# Side-chain substitutions in a nanobody designed against ribosomal protein uL29

The target was the bacterial large ribosomal subunit protein uL29.

Target sequence: MKKSQRKEIKEKTFEELQADGRNLRQELLHLRLQQASAQLEKSARLNTLRRDIARIETRLSQIRISKAAAPAQTAG

Starting nanobody, numbered sequentially along the chain: QVQLVESGGGSVQAGGSLRLSCAASGQYSLIQVFGWFRQAPGKEREGVAALKKSDGSTYYADSVKGRFTVSLDNAKNTVYLQMNSLKPEDTALYYCAAKFSDLFNPLDEERYSYWGQGTQVTVSA

The two are predicted to dock like this:
Amino acid sequence: MKKSQRKEIKEKTFEELQADGRNLRQELLHLRLQQASAQLEKSARLNTLRRDIARIETRLSQIRISKAAAPAQTAG
Amino acid sequence: QVQLVESGGGSVQAGGSLRLSCAASGQYSLIQVFGWFRQAPGKEREGVAALKKSDGSTYYADSVKGRFTVSLDNAKNTVYLQMNSLKPEDTALYYCAAKFSDLFNPLDEERYSYWGQGTQVTVSA
């Protein structure tokens, strides 16, 4: 993943990344249905999509861990 | 699900203009970026132009800057590619594409999940 791509993910808020994750998972579902019906012969897009989802989930997890390390913010 | 249907292709003499249309249907509200791509005979498909729906930002390949304009009519769920000052090297099969995320390079075809069938543009000398 390019340096500019990592920067884009770091600059998004938790809520924006959650929305991106939901949107990409809808794309993944659609492509997996195409693959199951033999309409998708090359799966390079599936692989890129899976990697992007994983990058988003990794960032979301990092933010959750950071917030958990500051318990006064969660005791609200 | 998203369906994309291109139209407006044809033959034109060098220096001429064409306007391509791409009608989008299905889950239109989830689309975040539209892209135009082209593939000339014997060449790899390349990004031409893109538009981010959220802020209207446009992106162009260097080879078409100043000649091509991408635009969106949100009321008609249609994206357009206005191609002016056409050259023979613009001859290609032109594809409309869409994706649900505004992340990453909008001209990167690997990140587009939804594609039209393509419309042919032929520019004679």

All structures and changes in binding described here were computed rather than measured.

## 1. Leu30Ile, Lys99Ser and Phe100Glu

Swapping in Leu30Ile, Lys99Ser and Phe100Glu left the nanobody a weaker predicted binder, with no reliable pose, and the starting design remained the template. Leu30 in CDR1 and Lys99 in CDR3 had only grazed the target. Phe100, also in CDR3, had packed against target Asn23, Gln26 and Glu27. Replacing its ring with a carboxylate probably sacrificed that packing and brought like charge near Glu27.

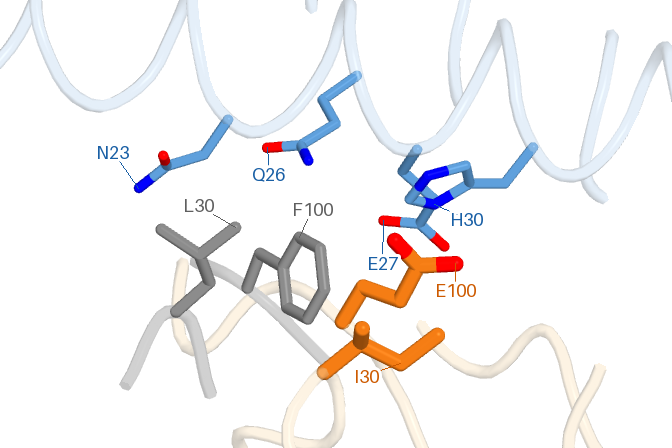
Phe100Glu and Leu30Ile are shown near target Asn23, Gln26, Glu27 and His30, with old side chains in gray, new ones in orange and target residues in blue. The close-ups each come from a single predicted structure, whose polar contacts are dashed; the discussion ignores those that don't recur across predictions.

## 2. Gln32Lys and Arg111Gln

Gln32Lys in CDR1 and Arg111Gln in CDR3 greatly strengthened predicted binding, and the variant became the template. Position 32 brushed target Asn23 both before and after. Arg111 had packed on target Thr48 and formed a salt bridge with Asp52, but lay close to the positive charge of Arg55. Gln111 instead hydrogen-bonded through its backbone to target Arg45. Relief of repulsion may have outweighed the lost salt bridge, although neither substitution was tested alone.

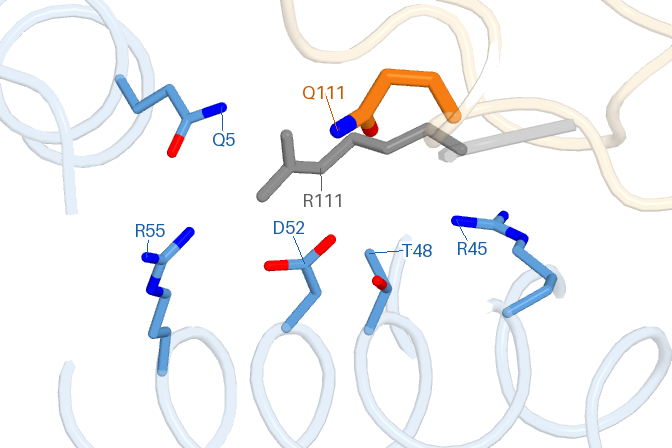
Arg111Gln is shown with target Gln5, Arg45, Thr48, Asp52 and Arg55.

## 3. Lys32Ser and Gln111Tyr

The main consequence of Lys32Ser and Gln111Tyr was a weaker modelled interaction, so neither was kept. Ser32 made no persistent contact. Tyr111 preserved the backbone bond to target Arg45, added a hydrogen bond to Gln5 and packed on Thr48. Elsewhere, however, the nanobody's Gln1 lost its backbone hydrogen bond to target His30. The larger ring may have made its local gains at the expense of the overall fit.

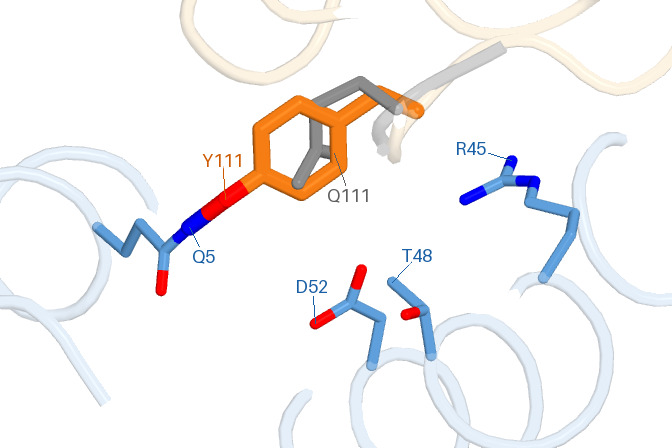
Gln111Tyr is shown with target Gln5, Arg45, Thr48 and Asp52.

## 4. Gln27His, Tyr28Phe and Asp102Asn

The net result of Gln27His, Tyr28Phe and Asp102Asn was improved predicted binding, and all three entered the template. In CDR1, Gln27 had skimmed target Gln26, whereas His27 packed on target His30; position 28 made no lasting contact in either form. In CDR3, Asp102 had paired with target Lys12 while lying near the like-charged Asp20. Neutral Asn102 gave up both the attraction and the repulsion, only brushing Glu8.

The nanobody's Gln1 and Val2 now engaged target Gln34, and its Tyr114 gained a hydrogen bond to the backbone of target Glu27. Contacts from Gln1 to His30 and from Phe100 to Asn23 were lost. The benefit may have come from this broader resettling.

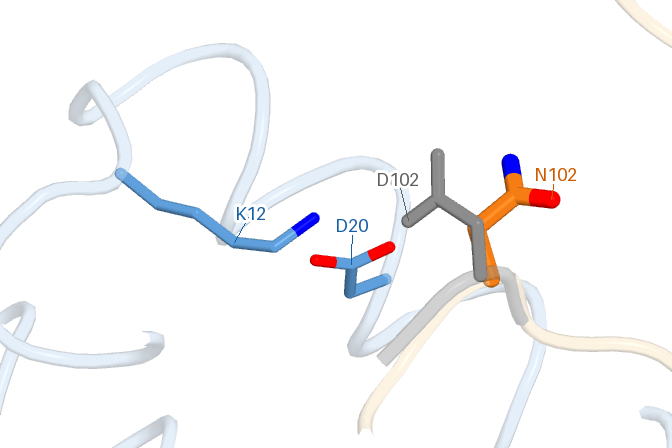
Asp102Asn is shown with target Lys12 and Asp20.

## 5. Leu103Ile and Ser113Asn

The Leu103Ile and Ser113Asn variant appeared, by prediction, to bind far less strongly than the template, and was discarded without a dependable pose. In CDR3, Leu103 had packed against target Lys12, Asp20, Leu24 and Ile56. Ser113 had hydrogen-bonded to target Glu27 and Arg45 while resting on Leu31. Both substitutions were chemically mild, suggesting that at least one site was sensitive to shape, whether isoleucine's earlier branch or asparagine's extra bulk.

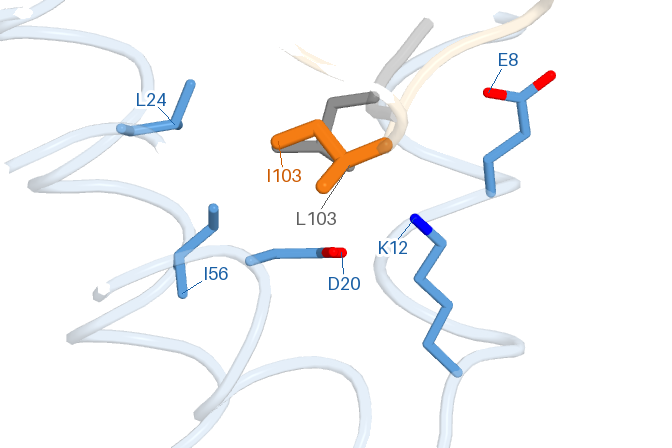
Leu103Ile is shown with target Glu8, Lys12, Asp20, Leu24 and Ile56.

## 6. Ser101Thr and Ser113Arg

Predicted binding after Ser101Thr and Ser113Arg was much weaker, and the template stood. The variant could not be placed with confidence. Ser101 in CDR3 had packed on target Leu24, and threonine added only a methyl group. Arginine at 113 was more drastic, putting a long cation where a small hydroxyl had bonded to target Arg45. Crowding and repulsion were both plausible.

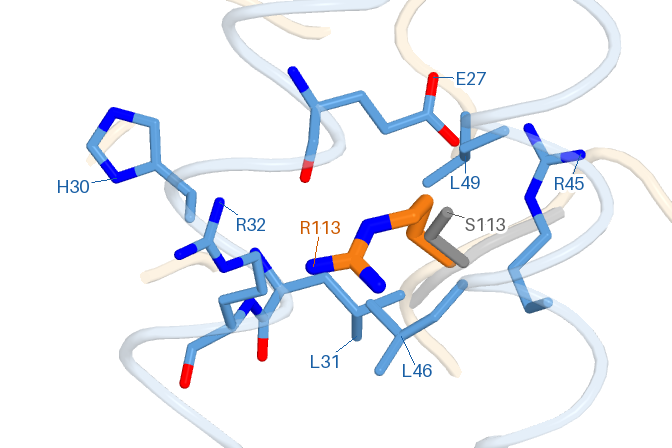
Ser113Arg is shown, with the variant laid onto the template's pose, among target Glu27, His30, Leu31, Arg32, Arg45, Leu46 and Leu49.

## 7. Lys32Leu and Ser101Thr

Introducing Lys32Leu and Ser101Thr gave a weaker predicted binder, which was set aside. Leu32 still grazed target Asn23, and Thr101 still packed on Leu24. The nanobody's Leu30 gained packing on target His30, while its Tyr114 stopped packing on target Glu27, which may explain the decline. Because a pose survived with Thr101, Ser113Arg became the likelier cause of its loss in trial 6.

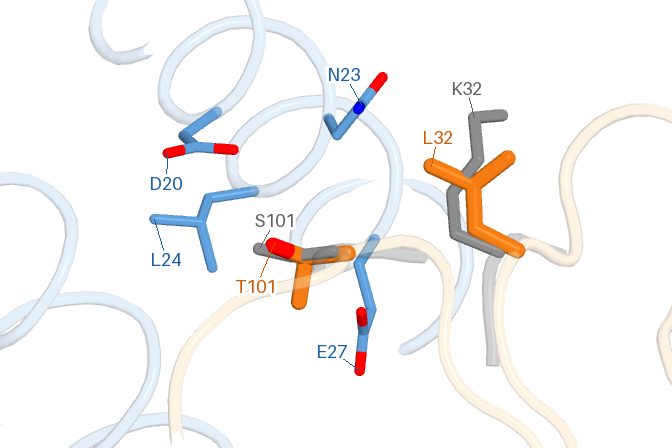
Ser101Thr and Lys32Leu are shown with target Asp20, Asn23, Leu24 and Glu27.

## 8. Asp108Thr and Tyr112Gly

Asp108Thr and Tyr112Gly, both in CDR3, sharply weakened predicted binding and were not retained. No credible pose emerged. Asp108 had formed a salt bridge with target Lys2, which neutral threonine could not replace. Tyr112 had made only glancing contact with target Glu27 and Arg45, but exchanging its ring for flexible glycine may have removed support from the loop itself.

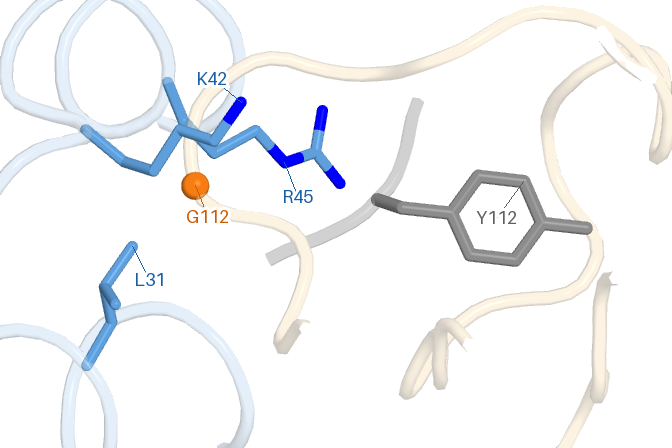
Tyr112Gly is shown, superposed on the template's pose, with target Leu31, Lys42 and Arg45.

## 9. Phe100Arg, Ser101Ala and Tyr114Met

The chief effect of Phe100Arg, Ser101Ala and Tyr114Met was a far weaker modelled interaction with no settled pose, leaving the template unchanged. Phe100 had covered target Gln26, Glu27 and His30, and Ser101 had rested on Leu24. Tyr114, at the end of CDR3, had packed on target Glu27, Leu31 and Gln34 and hydrogen-bonded to the helix backbone. Methionine offered neither ring nor hydroxyl. With position 100 now tried with either charge, this helical face seemed to prefer aromatic packing, though other substitutions accompanied both attempts.

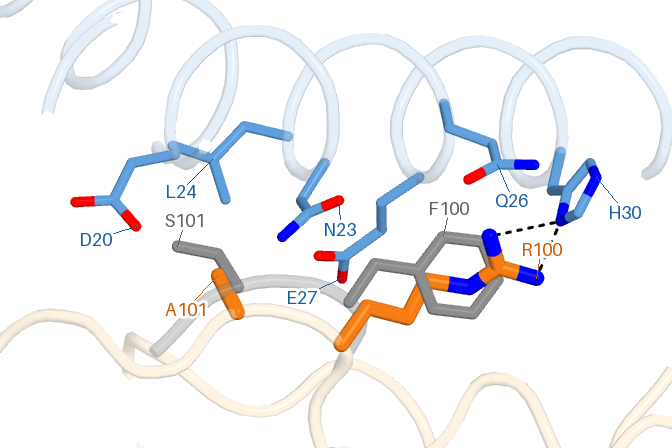
Phe100Arg and Ser101Ala are shown with target Asp20, Asn23, Leu24, Gln26, Glu27 and His30.

## 10. Phe104Leu, Gln111Lys and Ser113Val

Taken together, Phe104Leu, Gln111Lys and Ser113Val gave much poorer predicted binding and an uncertain pose, and were dropped. Phe104 in CDR3 had packed on target Gln5, Ile9 and Asp52, with a backbone hydrogen bond to Glu8. Leucine may have covered that patch less fully. Lys111 restored positive charge near target Arg45, and Val113 removed the hydroxyl suited to Glu27 and Arg45. Any of these could have been responsible.

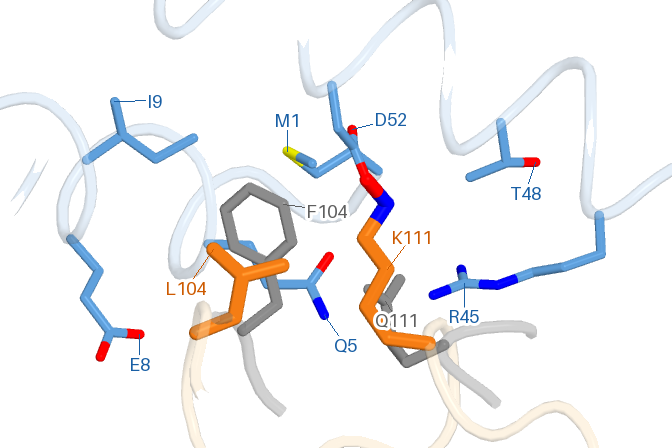
Gln111Lys and Phe104Leu are shown with target Met1, Gln5, Glu8, Ile9, Arg45, Thr48 and Asp52.

## 11. His27Tyr, Lys32Tyr and Glu110Trp

The variant carrying His27Tyr, Lys32Tyr and Glu110Trp was predicted to bind much less strongly than the template, which was kept. Its position on the target was unresolved. His27 had packed on target His30, and Lys32 had lightly touched Asn23. Glu110 in CDR3 had formed a salt bridge with target Lys2 and a backbone hydrogen bond to Arg45. Tryptophan removed the charge and added considerable bulk, and any of the new rings may have been hard to accommodate.

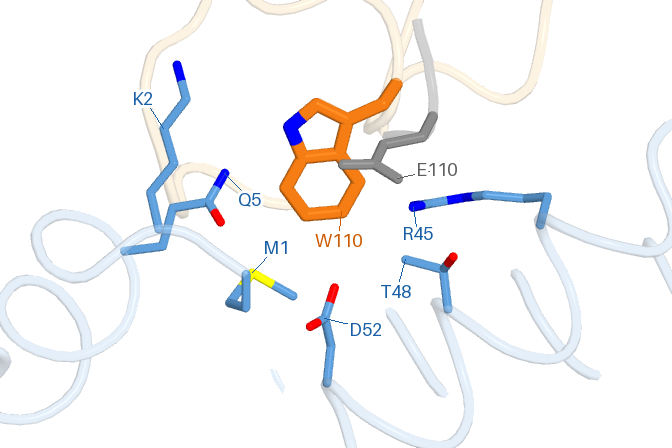
Glu110Trp is shown with target Met1, Lys2, Gln5, Arg45, Thr48 and Asp52.

## 12. Ser101Ile, Leu103Asp and Phe104Pro

After Ser101Ile, Leu103Asp and Phe104Pro, computed binding was far weaker, with no trustworthy pose, and none was adopted. Isoleucine enlarged the small residue resting on target Leu24. Asp103 placed a carboxylate where leucine had packed on target Leu24, Ile56 and the like-charged Asp20. Pro104 lacked both the aromatic ring and a backbone NH, probably disrupting the packing on target Ile9 and the hydrogen bond to Glu8.

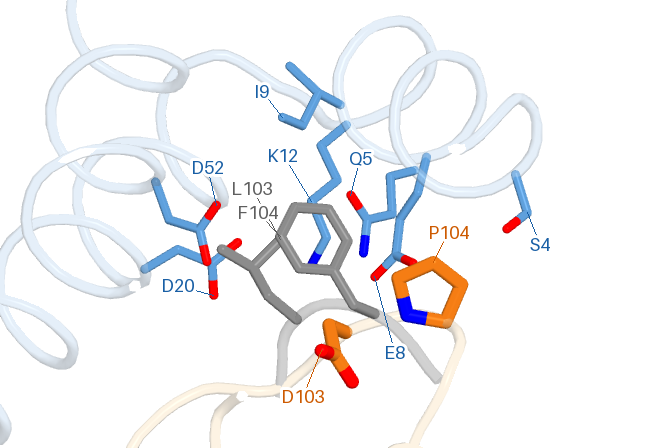
Leu103Asp and Phe104Pro are shown, overlaid on the template's pose, with target Ser4, Gln5, Glu8, Ile9, Lys12, Asp20 and Asp52.

## 13. Tyr112His and Tyr114Arg

Substituting Tyr112His and Tyr114Arg produced a far weaker predicted binder, which was not carried forward. His112 lost the light contacts with target Glu27 and Arg45. Arg114 merely brushed target Gln34, forfeiting the tyrosine's packing and hydrogen bonds at Glu27 and Leu31. The nanobody's Gln1 and Val2 also released target Gln34, and its His27 left target His30. Tyr114 therefore seemed to anchor this whole edge of the interface.

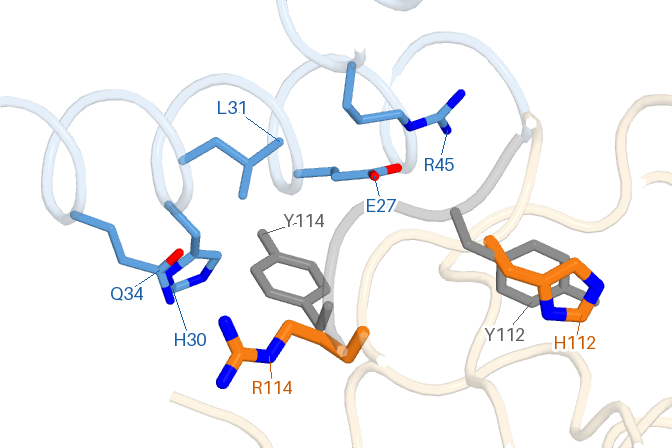
Tyr114Arg and Tyr112His are shown with target Glu27, His30, Leu31, Gln34 and Arg45.

## 14. Asn102Asp and Gln111Tyr

Asn102Asp and Gln111Tyr in CDR3 greatly weakened predicted binding, and the template was retained. The restored Asp102 only grazed target Glu8 and did not recover its salt bridge with Lys12. Tyr111 again reached target Gln5 and kept the backbone bond to Arg45, while Leu103 gained packing on target Glu8. However, Val2 lost its bond to target Gln34, and Tyr114 lost its hold on Glu27. As in trial 3, new contacts at 111 coincided with distant losses, suggesting an unfavorable shift in the pose.

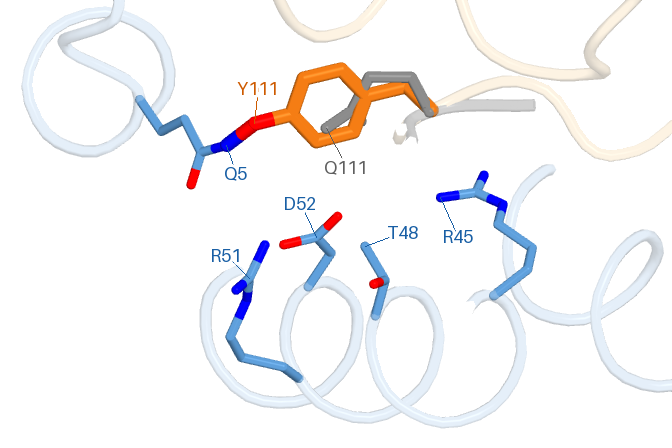
Gln111Tyr is shown with target Gln5, Arg45, Thr48, Arg51 and Asp52.

## 15. Leu103Tyr and Gln111Ser

The salient effect of Leu103Tyr and Gln111Ser was a greatly weakened modelled interaction without a well-defined pose, so both were dropped. Tyrosine may have been too large for the site that leucine occupied between target Lys12, Asp20, Leu24 and Ile56. Serine could in principle have kept the backbone bond to target Arg45, so the earlier contacts did not reveal its contribution.

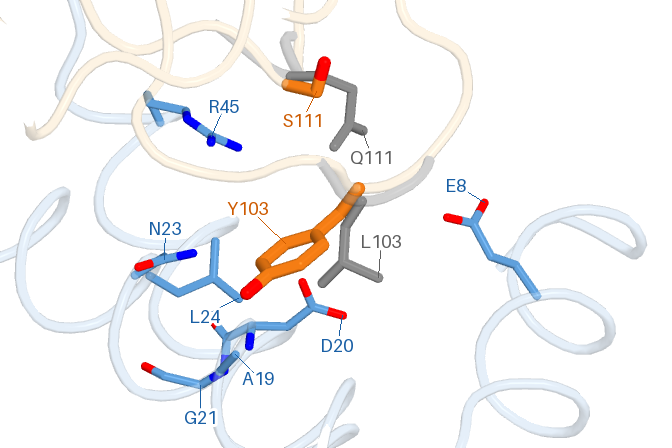
Leu103Tyr and Gln111Ser are shown, laid onto the template's pose, with target Glu8, Ala19, Asp20, Gly21, Asn23, Leu24 and Arg45.

## 16. Leu103Ser and Gln111Tyr

The outcome of Leu103Ser and Gln111Tyr was much poorer predicted binding, and the template again stood. No convincing pose was found. Since Tyr111 had allowed a pose in trials 3 and 14, the likelier cause was Ser103, whose short polar side chain could not reproduce leucine's hydrophobic packing on target Leu24 and Ile56.

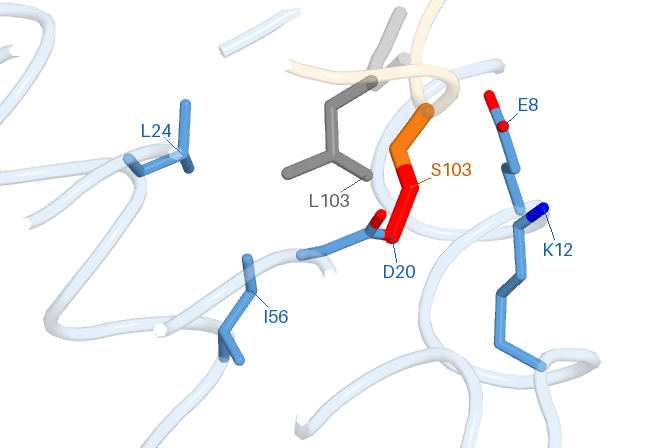
Leu103Ser is shown with target Glu8, Lys12, Asp20, Leu24 and Ile56.

## 17. Phe104Ile and Gln111Leu

The Phe104Ile and Gln111Leu variant was expected to bind far less strongly than the template, had no secure pose and was discarded. Isoleucine, like leucine before it, was hydrophobic but lacked the flat ring that had spanned target Gln5, Ile9 and Asp52. Leu111 meanwhile brought a nonpolar side chain into the polar surroundings of target Arg45. Their effects could not be separated.

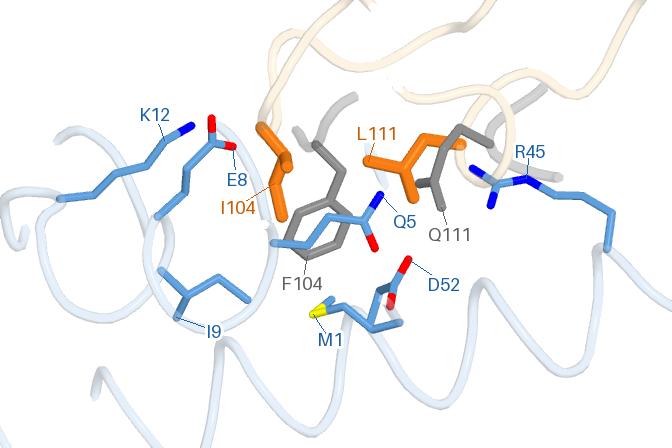
Phe104Ile and Gln111Leu are shown with target Met1, Gln5, Glu8, Ile9, Lys12, Arg45 and Asp52.

## 18. Pro106Leu and Glu110Gly

Predicted binding after Pro106Leu and Glu110Gly was stronger, and the variant became the template. Position 106 in CDR3 made no sustained contact before or after. Gly110 gave up the salt bridge with target Lys2 but kept the backbone hydrogen bond to Arg45, and Asp108 still paired with Lys2. The contacts did not explain the gain, though removing proline and adding glycine may have let the loop settle more easily.

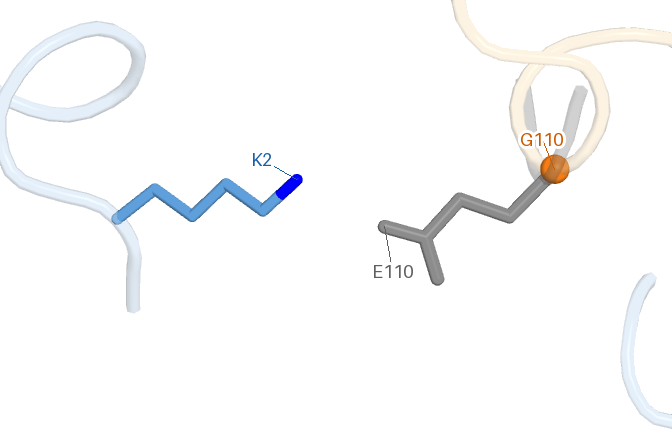
Glu110Gly is shown with target Lys2.

## The best design and the target's preferences

The design from trial 18 was the best overall, with a confidently modelled interface and far stronger predicted binding than the starting nanobody. It carried Gln27His, Tyr28Phe, Gln32Lys, Asp102Asn, Pro106Leu, Glu110Gly and Arg111Gln.

Final sequence: QVQLVESGGGSVQAGGSLRLSCAASGHFSLIKVFGWFRQAPGKEREGVAALKKSDGSTYYADSVKGRFTVSLDNAKNTVYLQMNSLKPEDTALYYCAAKFSNLFNLLDEGQYSYWGQGTQVTVSA

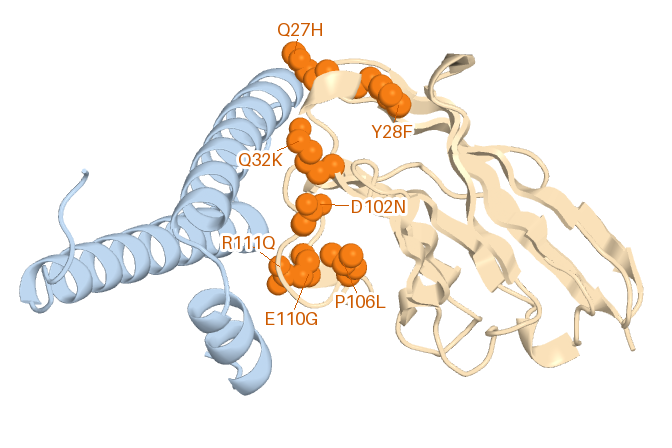
The final complex is shown with the target in pale blue, the nanobody in pale orange and side chains that differ from the start as orange spheres.

Because substitutions were always made in combination, the preferences at individual positions remain inferences. The predictions favored an interface carried by CDR3, with aromatic rings at 100, against target Gln26, Glu27 and His30, and at 104, against Gln5, Ile9 and Asp52. They favored leucine at 103 and a small serine at 101, both on target Leu24. Beside target Glu27 and Leu31, they favored the compact hydroxyl of Ser113 and the ring and hydroxyl of Tyr114. At the edges, the nanobody's His27 met target His30, its N-terminus engaged Gln34 and Ser37, and its Asp108 paired with Lys2.

The predictions also favored neutral amides at 102 and 111, where the original salt bridges had come with like charges nearby, and accepted glycine at 110, whose backbone sufficed to bond with target Arg45. They disfavored variants that removed the rings at 100, 104, 112 or 114, changed the shape of Leu103, enlarged Ser101 or Ser113, or put tyrosine or a positive charge at 111.